The target is a DUF1659 domain-containing protein from Bacillota: MAVTANVKSVGLKIVSNYGEENGKIVKKSKTYSDVKSDATNESIYNTYKLIKNMQEPIGESCTKTIAEELMDVA

The starting binder was a 118-residue nanobody: EVQLVESGGGLVQPGRSLTLSCAASGFISSILAMGWYRQAPGKQRELVAAIAGTAIFYADSVKGRFTISRDNAKNSIYLQMNSLRPEDTALYYCAALSNYRGRDTLYWGQGTQVTVSS

The site combined a target helix, S43 to M54, with strand residues such as L12 and Y32 and nearby loops. All three binder CDRs and part of the framework lay against it. Numbering is sequential along each chain, not by an antibody scheme. Every structure and binding effect here was computed, and none was measured. Each mutant was compared with the template, the best design up to that point.

The first mutant paired G35M in CDR1 with Y58E in CDR2, where the old residues only grazed target L50 and Y32, respectively. It was predicted to grip far more loosely than the template. No reliable pose emerged, so neither substitution could be singled out.

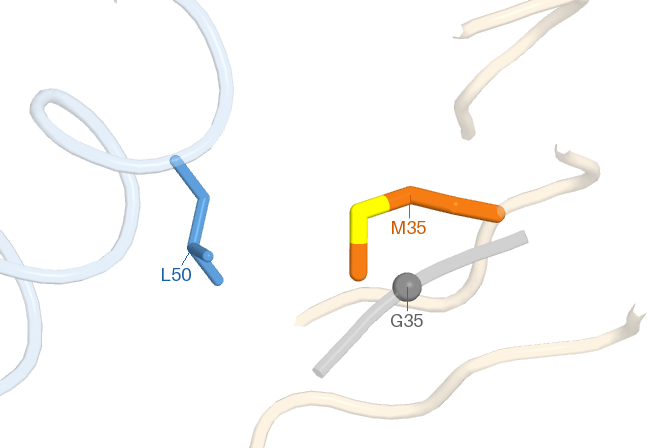
Binder G35M is shown near target L50, with the old side chain gray, the new one orange and the target blue. Throughout, dashed lines are the polar contacts of just the one model drawn; a bond that most other predictions lack is treated as absent in the text.

A55H replaced a CDR2 alanine lightly touching target V35, A39, S43, I44 and T47. It was a large setback for predicted binding. The complex could not be modelled confidently, but so enclosed a position probably lacked room for a ring.

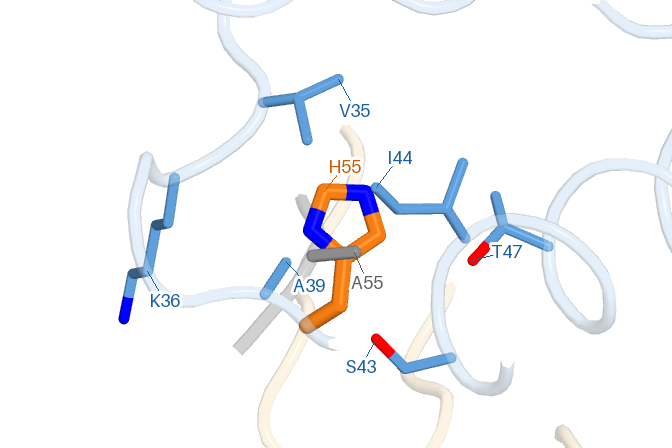
Binder A55H is shown among target V35, K36, A39, S43, I44 and T47.

D104T changed a CDR3 aspartate that lay against target K49 and formed a salt bridge with it. The mutant lost much of its predicted affinity. Its placement was uncertain, though losing the charge pair was a plausible cause.

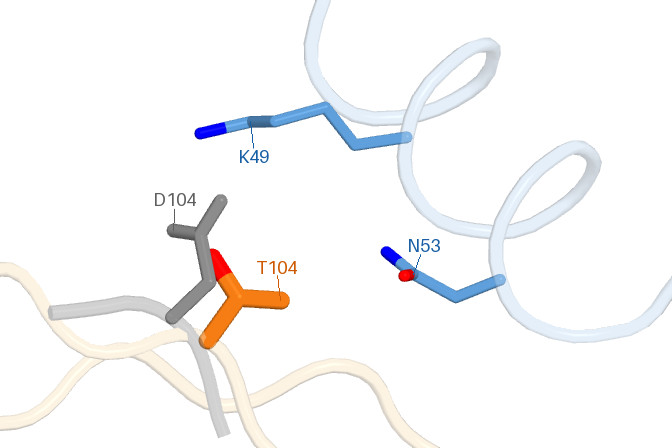
Binder D104T is shown with target K49 and N53.

L106V shortened a CDR3 side chain resting on target N53 and M54. The calculation suggested better binding, and this mutant became the template. Valine kept both contacts and added target L50, while binder F57 reached target I44. A compact hydrophobic group seemed to fit the helix better.

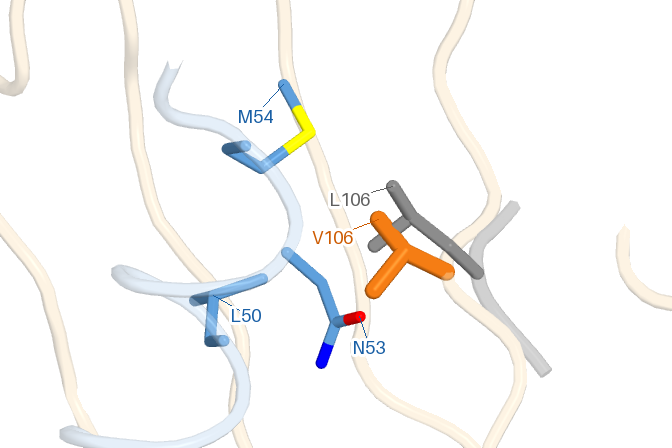
Binder L106V is shown with target L50, N53 and M54.

A52L and F57Y came together in CDR2, where A52 touched target S43 and F57 nestled against target L12, Y32, V35, I44 and T47. Predicted affinity came out far behind the template's, with no dependable pose. Extra bulk at 52 or a hydroxyl in a largely nonpolar patch could have been responsible.

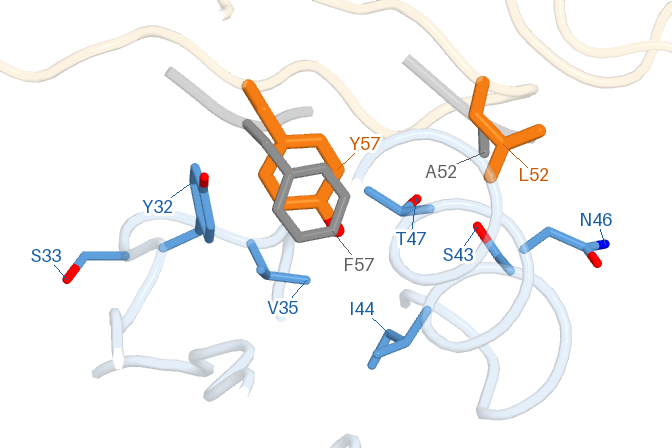
Binder A52L and F57Y are shown with target residues including Y32, V35, S43 and T47.

L97P and D104Y replaced a CDR3 leucine lying on target N46, K49 and L50, and the aspartate paired with K49. Together they sharply lowered computed affinity and left the binding geometry unresolved. Proline may have distorted the loop, and tyrosine could not supply the negative charge.

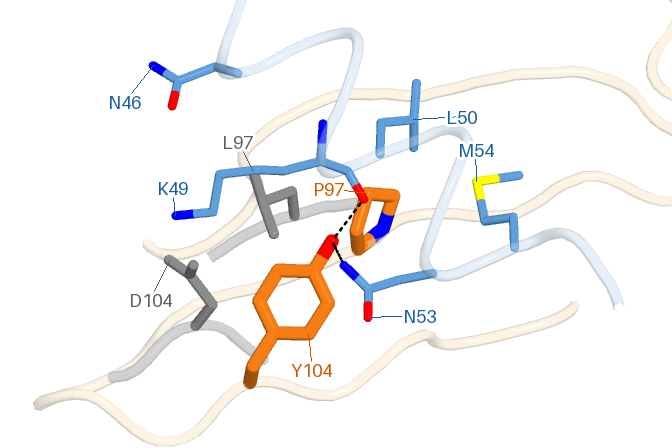
Binder L97P and D104Y are shown with target N46, K49, L50, N53 and M54.

L97T exchanged the same helix-facing leucine for a smaller, polar residue. The binder was expected to hold on more loosely. Threonine still touched target K49 and L50 and hydrogen-bonded to the L50 backbone, but it lost target N46, and binder V106 lost L50. The new bond apparently did not repay the lost packing.

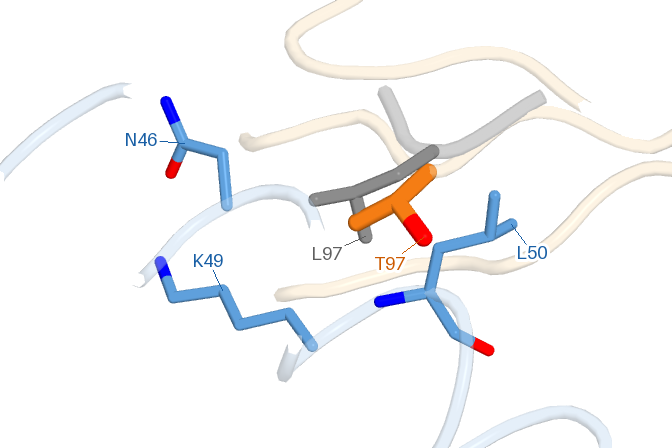
Binder L97T is shown with target N46, K49 and L50.

T54R altered a CDR2 threonine that brushed target K36, D38 and A39. The change was roughly neutral for predicted binding and was not kept. Arginine formed a salt bridge with target D38, whose benefit may have been offset by shedding water and immobilizing a long side chain.

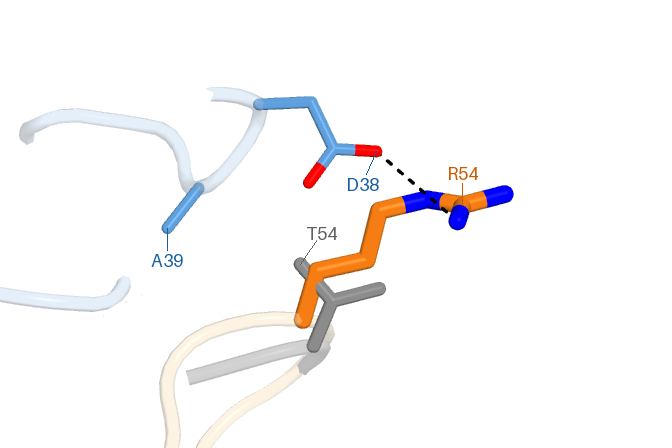
Binder T54R is shown with target D38 and A39.

L32Y replaced a CDR1 leucine resting on target N46. The mutant suffered a large loss of predicted affinity. There was no trustworthy pose to inspect, but the ring may have been too bulky beside the helix.

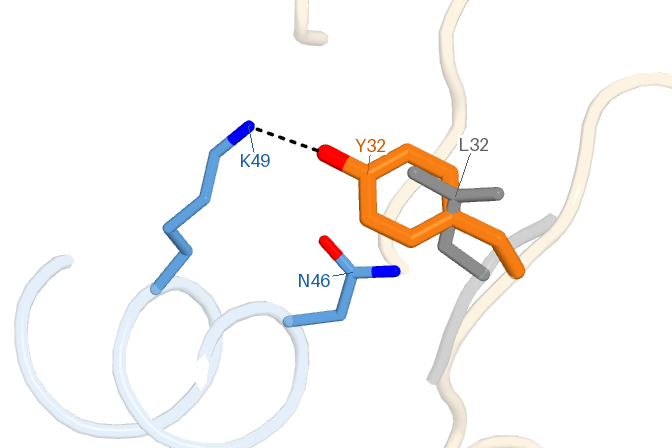
Binder L32Y is shown with target N46 and K49.

L32N changed that same neighbour of target N46, alongside F57M at the patch around target L12 and Y32. Modelling pointed to better binding, and both substitutions entered the template. Asparagine kept the N46 contact, and methionine kept all the ring's partners except target I44. Binder A55 now met target S43 and I44. A slimmer residue at 57 may have let CDR2 settle closer, but neither substitution was tested alone.

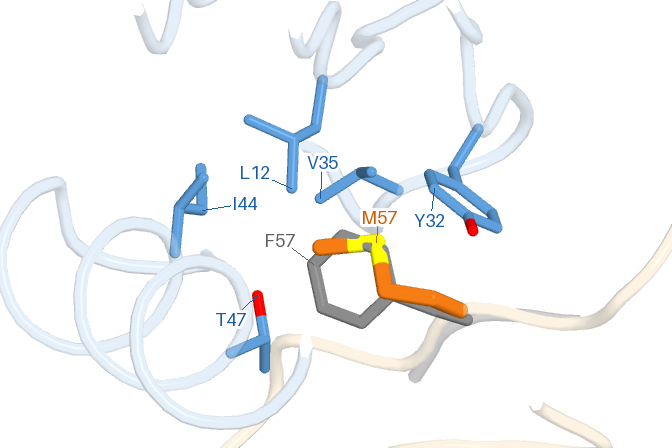
Binder F57M is shown with target L12, Y32, V35, I44 and T47.

Y58V removed a CDR2 ring that only skimmed target Y32. Computed affinity came out about even, and the template stayed. Valine made similarly faint contact, suggesting that the ring contributed little.

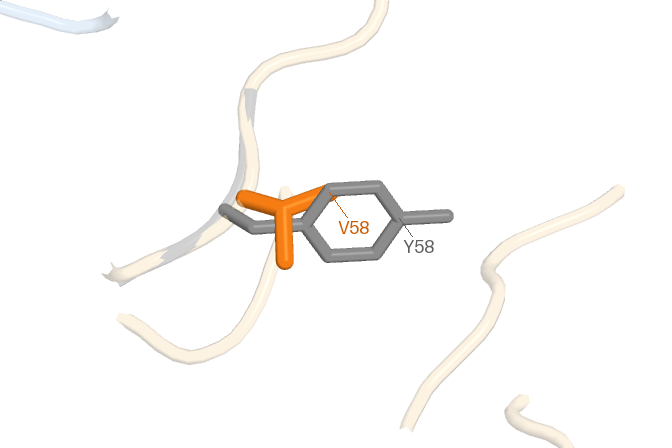
Binder Y58V is shown with no target residue close enough to draw.

N32Q and A52N enlarged residues touching target N46 and S43, respectively. The pair lowered predicted affinity relative to the template. Both contacts survived, N52 hydrogen-bonded to the target S43 backbone, and binder A33 shifted from target N46 to T47. Either larger side chain might have nudged the loops out of place.

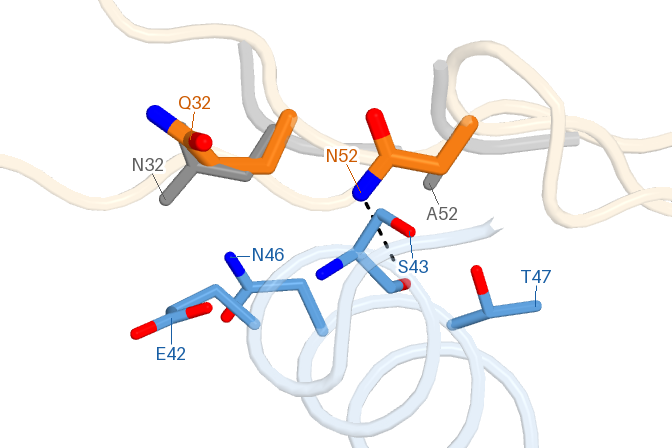
Binder N32Q and A52N are shown with target E42, S43, N46 and T47.

M57I placed a branched side chain where methionine touched target L12, Y32, V35 and T47. The mutant was predicted to grip more tightly and became the template. Isoleucine gave up V35, but binder T54 gained hydrogen bonds to target S43 and the T40 backbone. Binder A52 moved its packing from target S43 to N46, and D104 kept only its salt bridge to target K49. The benefit probably came from reseating CDR2.

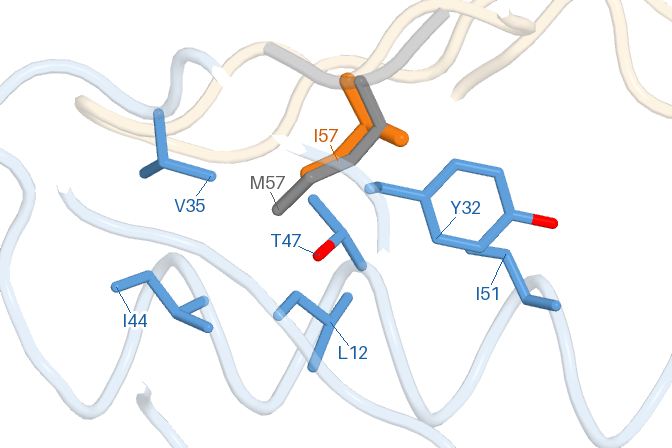
Binder M57I is shown with target L12, Y32, V35, I44, T47 and I51.

I56F enlarged a CDR2 residue in marginal contact with target V35. It made little difference to modelled binding and was not carried forward. The ring leaned on target K36, a contact perhaps too peripheral to matter.

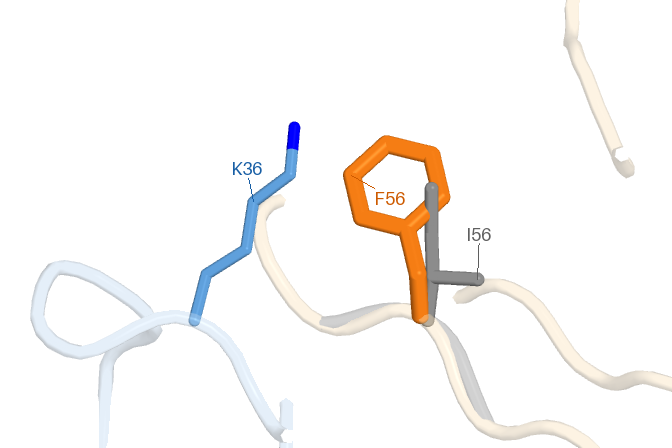
Binder I56F is shown with target K36.

I56L, at the same position near target V35, came with D104W at the salt bridge to target K49. This mutant lost predicted affinity. Leucine made only glancing contacts, tryptophan lay against K49 without pairing its charge, and binder T54 lost its hydrogen bonds to target T40 and S43. Given D104T, the missing charge was the likelier cause, although I56L could have contributed.

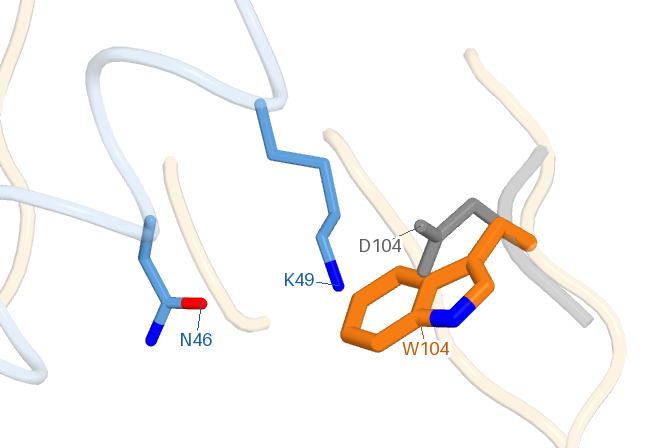
Binder D104W is shown with target N46 and K49.

V106Y put a ring where valine touched target N53 and M54. The calculation indicated poorer binding. Tyrosine kept both contacts and hydrogen-bonded to N53, but binder R45 and A95 lost their hold on target M54. Its bulk probably pushed those neighbours away from the helix.

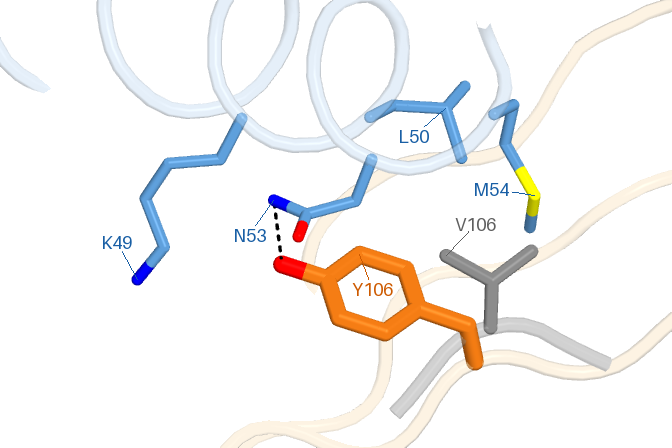
Binder V106Y is shown with target K49, L50, N53 and M54.

The best design carried L32N, F57I and L106V, had a confidently modelled interface, and was predicted to bind far better than the start: EVQLVESGGGLVQPGRSLTLSCAASGFISSINAMGWYRQAPGKQRELVAAIAGTAIIYADSVKGRFTISRDNAKNSIYLQMNSLRPEDTALYYCAALSNYRGRDTVYWGQGTQVTVSS

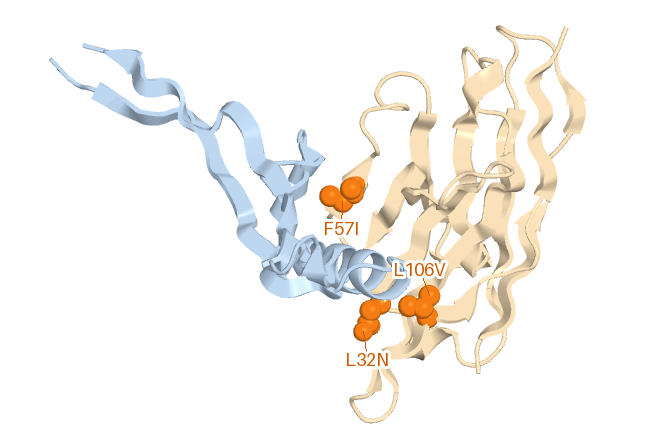
The final complex is shown with the target pale blue, the binder pale orange and side chains that differ from the start as orange spheres.

For this target, the predictions favor compact hydrophobic side chains at two patches. Binder position 57 did best as isoleucine against target L12, Y32 and T47. Position 106 did best as valine against target N53 and M54, with binder Y37, R45, A95 and W108 also gathered around M54. Along the helix, the predictions favor leucine at binder 97 for target K49 and L50, and aspartate at 104 to pair with K49.

They also favor small residues where CDR1 and CDR2 approach the helix: alanine at binder 52 and 55, and asparagine at 32, although its separate contribution is unknown. Binder T54 supplied hydrogen bonds, while 56 and 58 each tolerated a hydrophobic replacement. The models argue against rings at binder 32, 55 or 106, against removing the charge at 104, and against adding a hydrogen bond at the expense of neighbouring packing.